# Nanobody variants against an archaeal GCN5-related N-acetyltransferase

The target was an archaeal GCN5-related N-acetyltransferase, or possibly one domain of it. The binding site was mainly helical, with adjoining loops and strands, and presented aromatic, aliphatic and acidic side chains.

Target sequence: MTLLKAERKDAAEISAMSCRMMHETYDGLLPGGAEETEYYCGRFATREAYEAMFDDHYVFWYIRDGDETVGFCAARVEGTMFQINKM

Starting nanobody (VHH) sequence: QVQLVESGGGLVQAGGSLRLSCAASGFAVKDNLMAWYRQAPGKQRELVAAILMSGNLQYADFVKGRFTISRGNAKNTVYLQMNSLSVEDTAVYYCATFIPILGINLEAYWGQGTQVTVSS

Predicted starting complex, target first:
Amino acid sequence: MTLLKAERKDAAEISAMSCRMMHETYDGLLPGGAEETEYYCGRFATREAYEAMFDDHYVFWYIRDGDETVGFCAARVEGTMFQINKM
Amino acid sequence: QVQLVESGGGLVQAGGSLRLSCAASGFAVKDNLMAWYRQAPGKQRELVAAILMSGNLQYADFVKGRFTISRGNAKNTVYLQMNSLSVEDTAVYYCATFIPILGINLEAYWGQGTQVTVSS
């Protein structure tokens, strides 16, 4: 398993991956189900949200298992890695 | 720091009413999903009512029009008006919200709970 550095231009792909992962995790947990999860995605996991994080000193990496991307992780330059996400 | 504090529980006769309050700090209730859950002894915690991110309201089937969830945005508080209470409504009532952290993880926050006891 390897890390591949992501770039600001990858924000749309990271957004799509994030939304997919949120649906897998929260559709059965949230009041309102999948529709409510989509509301969270469209507000907090947008391309623009990730672009803003890149602009705020966050570094992102894709987590690779062979040729397959299985998730991503991020860290802020002035802090610790704040999450590791796996699909 | 996110904090939820419930109040307004107590002992009430069957057929009576109670109004629960959930004072929130560290976030704005107007911008977040807010929900009431309850847990009776020996039972799993169950959803009672929610204000969804869309603003739409959701009620559990057992509510049957007896309860109303609302919010006072100026007081950063969520309410549960409970009418026509019965002994089956006896439970600890919890306020909850789900807040994004680190982009994609939703953290659940719960209050300490307030006891509602309905006597026959």

All structures and outcomes were model predictions, which experiments might not reproduce. Residues were numbered sequentially along each chain. In each round, the best design so far was mutated and served as the comparison.

## The CDR3 and CDR2 loops against the helices

Round 1 tested Leu106Tyr in CDR3. The leucine lay against target Met22, Tyr26, Leu30 and Tyr40, with a backbone hydrogen bond to Tyr26. With this mutation, the binder was predicted to bind worse. The tyrosine lost the hydrogen bond and the Tyr40 contact, and binder Phe98 left target Pro31. The larger, more polar side chain probably fitted this hydrophobic patch poorly.

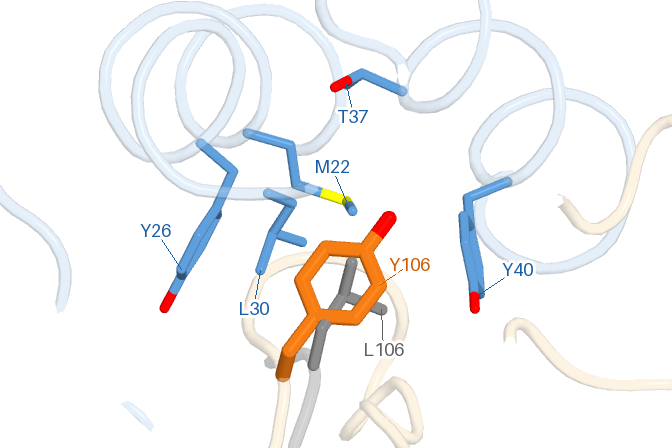
Leu106Tyr beside target Met22, Tyr26, Leu30 and Tyr40, with the old side chain in gray, the new one in orange and target residues in blue. Only one of the repeated predictions is pictured each time, with dashes for its possible hydrogen bonds; a bond that most other predictions lack is treated as absent in the text.

Round 2 introduced Ser54Tyr in CDR2, where the serine touched target Tyr39. Binding was expected to be comparable, and serine stayed. The tyrosine also reached only Tyr39, while binder Met53 lost contact with target Phe44, so the ring apparently brought no net benefit.

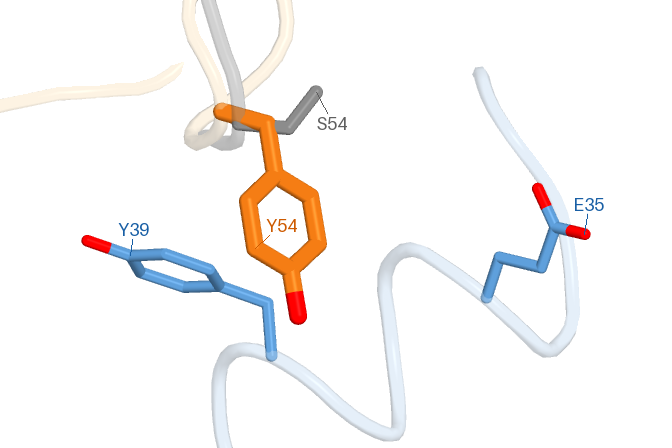
Ser54Tyr with target Glu35 and Tyr39.

Round 3 assessed Ile104Gly, removing a CDR3 side chain that rested on target Ser18, Met21, Met22 and Asn85. Computed binding was stronger than that of the best design so far, and the mutation was kept. Glycine gave up that packing but formed a backbone hydrogen bond to target Tyr50. Its small size and flexibility may have let the loop settle more favorably.

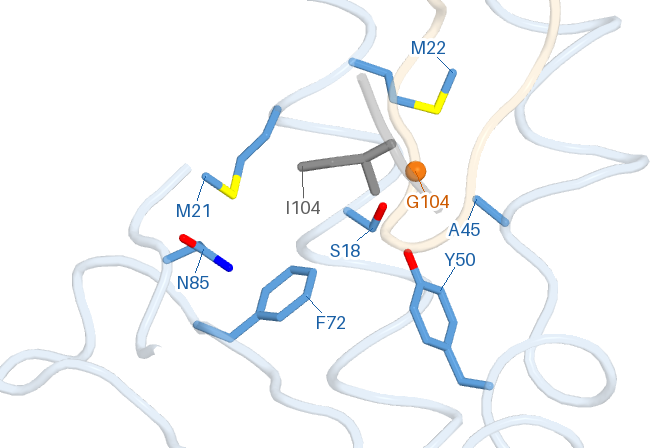
Ile104Gly with target Ser18, Met21, Met22, Tyr50 and Asn85.

In round 4, Leu106Phe replaced the leucine seated among target Met22, Tyr26, Leu30 and Tyr40. The binder showed a large loss in predicted affinity. Phenylalanine retained those partners and the backbone hydrogen bond, while binder Met53 reached target Arg43 and binder Asn105 bonded to target Tyr26. The contacts did not explain the loss, although the results for both aromatic replacements suggested limited room.

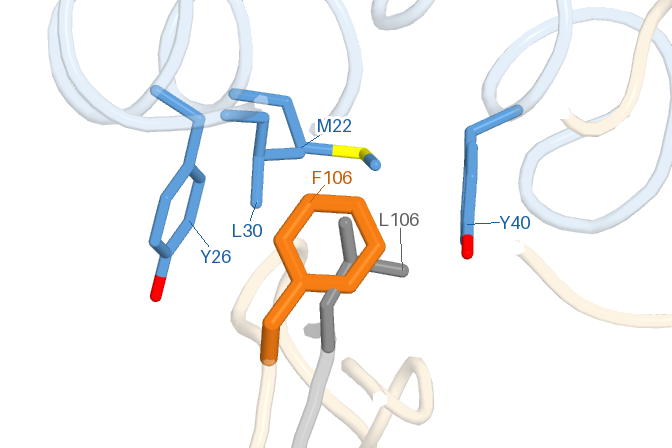
Leu106Phe with target Met22, Tyr26, Leu30 and Tyr40.

Round 5 tested Ser54Arg, at a serine that by then had no stable target contact. The variant was modelled to bind better and was carried forward. Arginine lay along target Glu35 and Tyr39 and formed salt bridges with Glu35 and Glu36. Since tyrosine had not helped here, charge complementarity was a likelier cause than size.

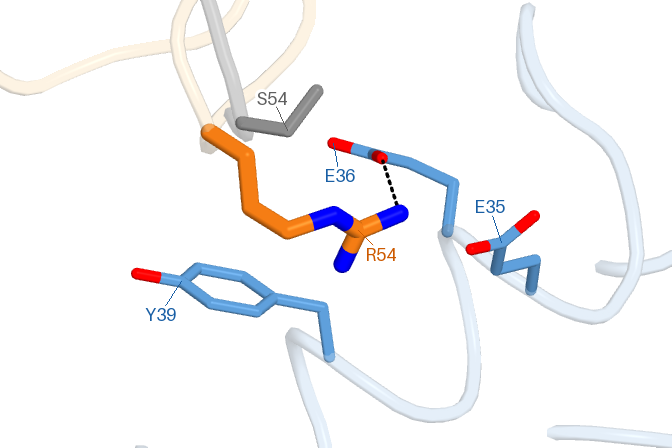
Ser54Arg with target Glu35, Glu36 and Tyr39.

## CDR1 and the tip of CDR3

Round 6 made Leu33Val in CDR1, where the leucine contacted target Pro31, Glu36 and Tyr40. With valine, the binder was predicted to bind far worse. The partners were unchanged and offered no explanation, though the shorter, beta-branched side chain may have filled the space less snugly.

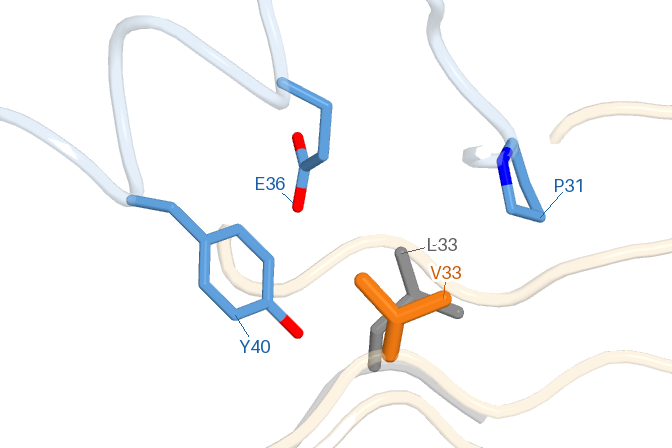
Leu33Val with target Pro31, Glu36 and Tyr40.

Round 7 introduced Leu102Met. This CDR3 leucine touched target Met53 and Tyr58 and made a backbone hydrogen bond to target Gln83. Binding was expected to be comparable, and leucine was retained. Methionine reproduced these interactions, as might be anticipated for a hydrophobic residue of similar size.

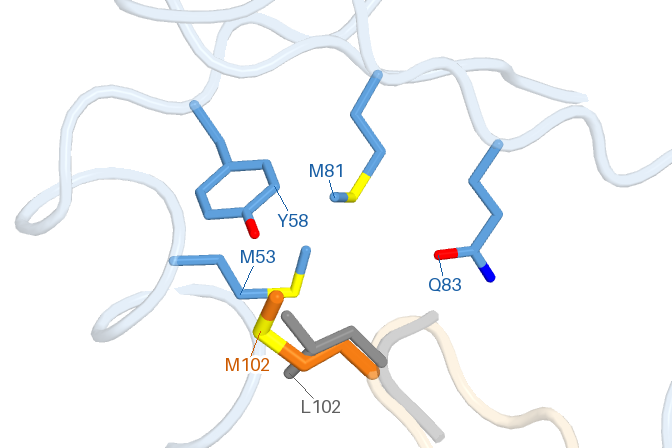
Leu102Met with target Met53, Tyr58 and Gln83.

Round 8 assessed Leu33Ser, again replacing the leucine against target Pro31, Glu36 and Tyr40. Computed binding was far weaker than that of the best design so far. Serine exchanged that packing for a hydrogen bond to Tyr40, and binder Met53 no longer packed against target Glu36. New contacts from binder Tyr37 and Phe98 to target Leu29 did not compensate. Together with valine, this suggested that position 33 needed leucine's nonpolar reach.

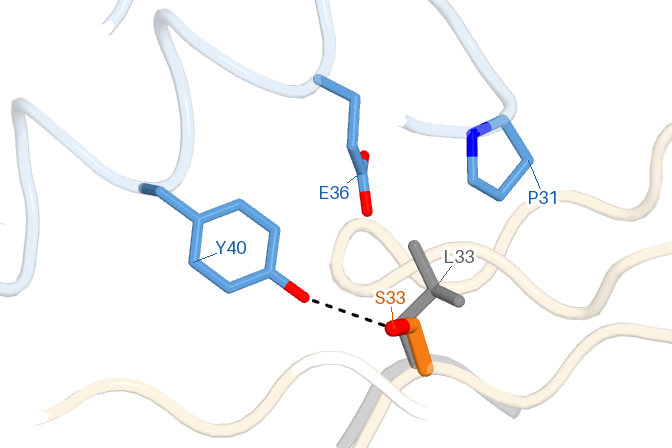
Leu33Ser with target Pro31, Glu36 and Tyr40.

In round 9, Gly104Arg replaced a glycine that only grazed target Ser18, Met22, Tyr26, Ala45 and Tyr50. Predicted affinity fell. Arginine contacted target Phe44, Ala45, Ala49 and Tyr50 and hydrogen-bonded to the Phe44 backbone, but binder Arg54 lost its salt bridge to target Glu35. As with isoleucine, accommodating a large side chain here may have cost more than its contacts returned.

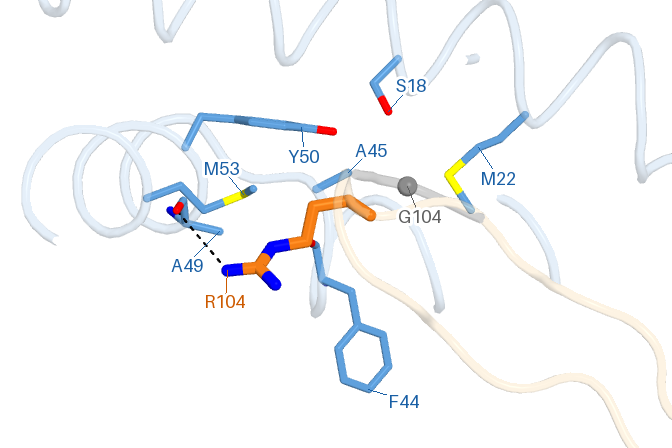
Gly104Arg with target Phe44, Ala45, Ala49 and Tyr50.

## The edge of CDR2 and the body of CDR3

Round 10 combined Gln58Leu and Gly103Pro. The glutamine hydrogen-bonded to the backbone of target Gly32, and the glycine backbone to target Tyr50 and Asn85. The variant was modelled to bind better, and both mutations were kept. Leu58 rested on target Pro31, while Pro103 retained the Tyr50 bond and nestled against target Ala49, Tyr50 and Met53. Binder Leu102 left target Met53 and Tyr58. New nonpolar packing or a stiffer loop could have contributed, but neither mutation was tested alone.

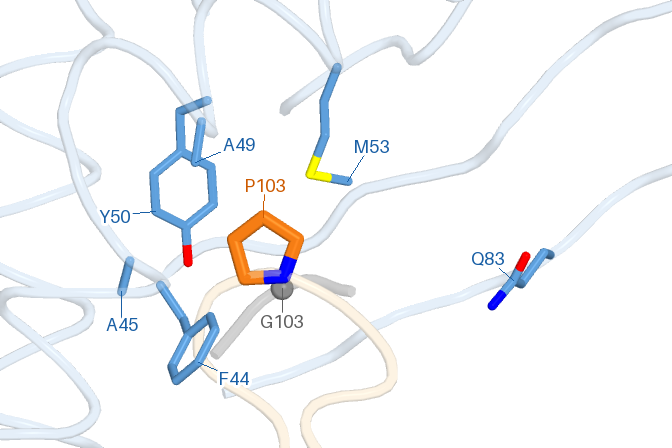
Gly103Pro with target Ala49, Tyr50 and Met53.

Round 11 paired Asn105Ile with Leu106Pro. The asparagine hydrogen-bonded to target Asn85, and the leucine occupied the patch of target Met22, Tyr26, Leu30 and Tyr40. With both mutations, the binder was predicted to bind far worse. Ile105 traded the hydrogen bond for contacts with target Met21, Met22, Thr25, Tyr26 and Met87. Pro106 did not reach target Leu30, and binder Pro103 lost its packing on target Ala49 and Tyr50. The loop may have been distorted, though the two effects could not be separated.

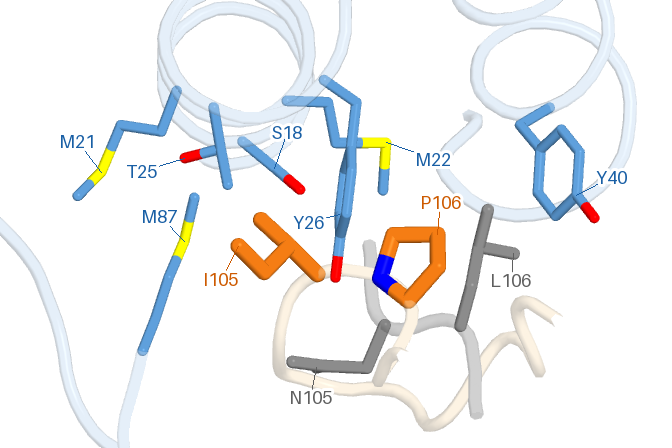
Asn105Ile and Leu106Pro with target Met21, Met22, Thr25, Tyr26, Tyr40 and Met87.

Round 12 introduced Leu102Tyr and Pro103Leu. The leucine touched target Gln83, and the proline lay against target Ala49, Tyr50 and Met53. Binding was expected to be poorer. Tyr102 only brushed target Gln83 and Asn85, while Leu103 lacked the Ala49 contact and the backbone hydrogen bond to Tyr50. Losing the proline was a plausible cause, but the tyrosine could also have contributed.

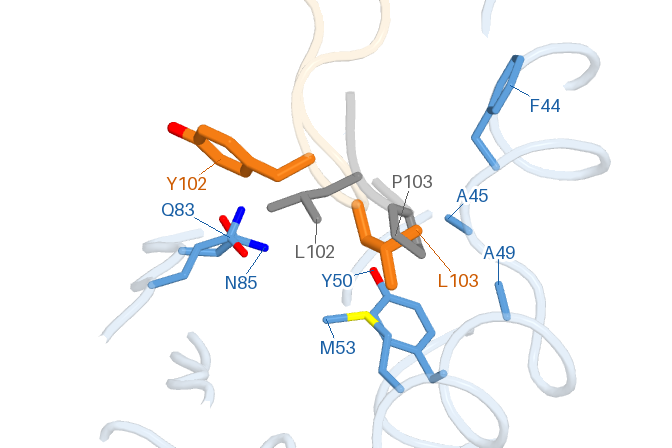
Leu102Tyr and Pro103Leu with target Ala49, Tyr50, Met53, Gln83 and Asn85.

## Around target Tyr40

Round 13 assessed Met53Trp in the binder's CDR2. The methionine contacted target Glu36, Tyr39, Tyr40 and Phe44, with a backbone hydrogen bond to Glu36. Computed binding was weaker than that of the best design so far. Tryptophan kept the bond and gained target Leu30 but lost Phe44. Despite some new contacts elsewhere, target Tyr40 lost its packing with binder Leu33 and its hydrogen bond with binder Phe98, and binder Pro100 left target Phe44. The bulky indole probably disturbed its neighbors.

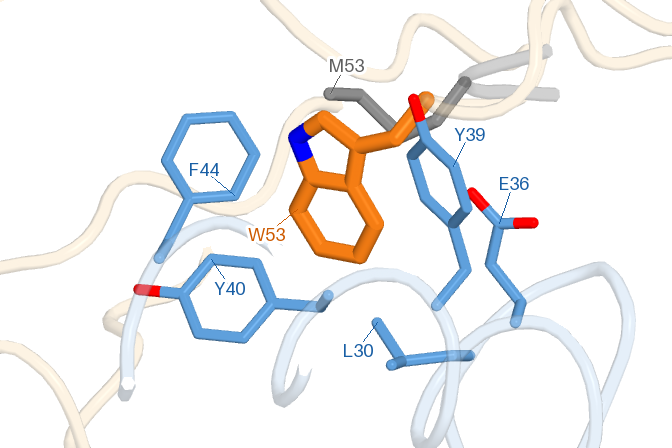
Binder Met53Trp with target Leu30, Glu36, Tyr39, Tyr40 and Phe44.

In round 14, Phe98Trp enlarged a CDR3 residue that lay on target Leu30 and Pro31 and bonded through its backbone to target Tyr40. Predicted affinity was on par with the best design so far, so phenylalanine stayed. Tryptophan preserved the bond and the Leu30 contact while exchanging Pro31 for target Tyr26 and Leu29, apparently an even trade.

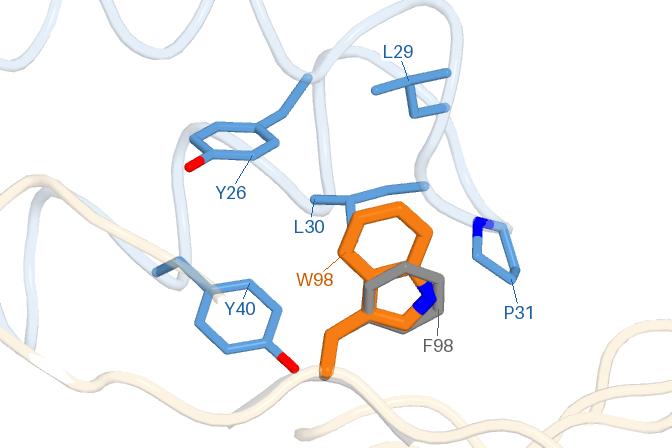
Phe98Trp with target Tyr26, Leu29, Leu30, Pro31 and Tyr40.

Round 15 tested Pro100Gly, at a CDR3 proline set against target Tyr40 and Phe44. The variant was modelled to bind worse. Glycine made no lasting target contact. The cost likely came from lost packing on the aromatic rings, and perhaps from a looser loop.

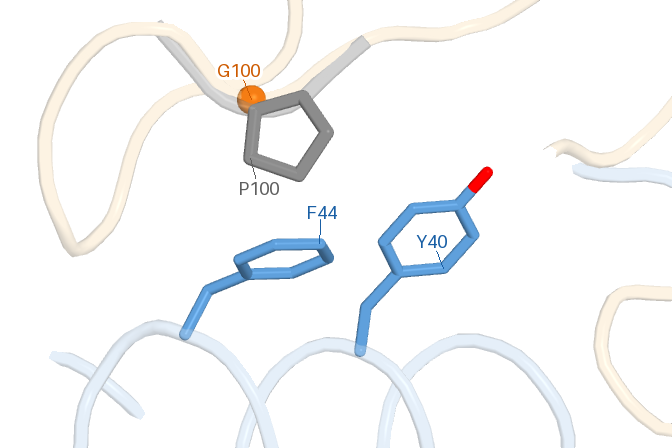
Pro100Gly with target Tyr40 and Phe44.

## The target's Pro31 loop and Gln83 strand

Round 16 combined Leu52Tyr and Leu102Val. Binder Leu52 touched target Pro31 and Glu36, and binder Leu102 touched target Gln83. With these mutations, the binder was predicted to bind worse. Tyr52 added hydrogen bonds to the backbone of target Pro31 and Gly32, while Val102 had no consistent partner. Binder Leu33 lost target Glu36 and Tyr40, and binder Met53 lost its backbone bond to Glu36. Tyrosine may have displaced these neighbors, but its effect was not isolated.

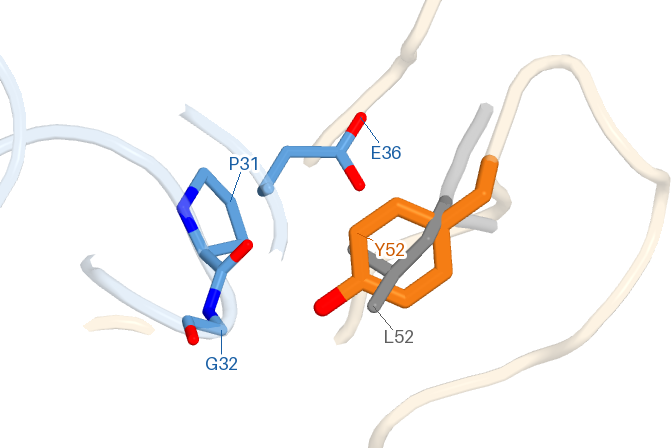
Leu52Tyr with target Pro31, Gly32 and Glu36.

Round 17 made Leu102Gly, removing the side chain that met target Gln83. Binding was expected to be comparable, and leucine remained. Glycine had no stable contact with the target, which suggested, in keeping with the methionine result, that this side chain contributed little.

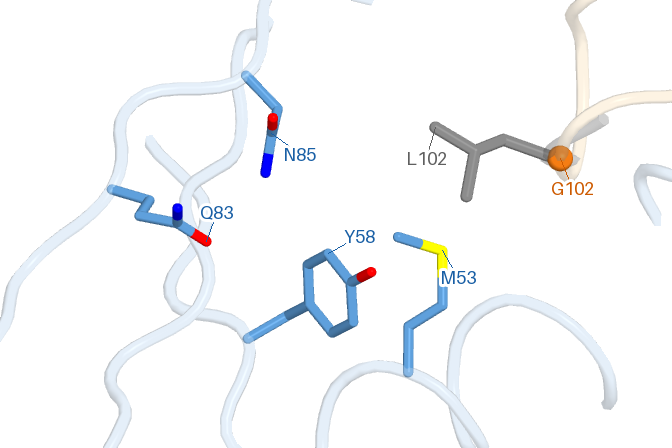
Leu102Gly with target Met53, Tyr58, Gln83 and Asn85.

## The whole interface

The best design overall came from round 10 and carried Ser54Arg, Gln58Leu, Gly103Pro and Ile104Gly. It was predicted to bind far better than the starting nanobody, and its interface was modelled with confidence.

Final sequence: QVQLVESGGGLVQAGGSLRLSCAASGFAVKDNLMAWYRQAPGKQRELVAAILMRGNLLYADFVKGRFTISRGNAKNTVYLQMNSLSVEDTAVYYCATFIPILPGNLEAYWGQGTQVTVSS

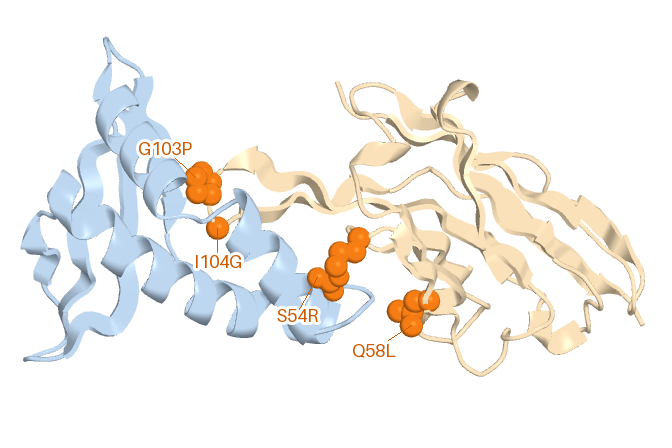
The final complex, with the target in pale blue, the binder in pale orange and the side chains that differ from the start as orange spheres.

The predictions favored a closely fitted hydrophobic core around target Pro31 and Tyr40, extending to Met22, Tyr26 and Phe44. On the binder, this meant leucine at 33 and 106, the most sensitive positions, along with methionine at 53, proline at 100 and phenylalanine or tryptophan at 98. Binder Leu47, Ala50 and Leu52 also covered target Pro31.

Around that core, the predictions favored a positively charged arginine at binder position 54, facing target Glu35 and Glu36, and glycine at binder position 104. Binder Leu58 and Pro103 were favored as a pair, while position 102 tolerated methionine or glycine. The changes to avoid were shorter side chains at 33, aromatic rings at 106, tryptophan at 53, glycine at 100 and large residues at 104. Added contacts alone were a poor guide, since several variants gained them while disrupting existing ones and were predicted to bind less well.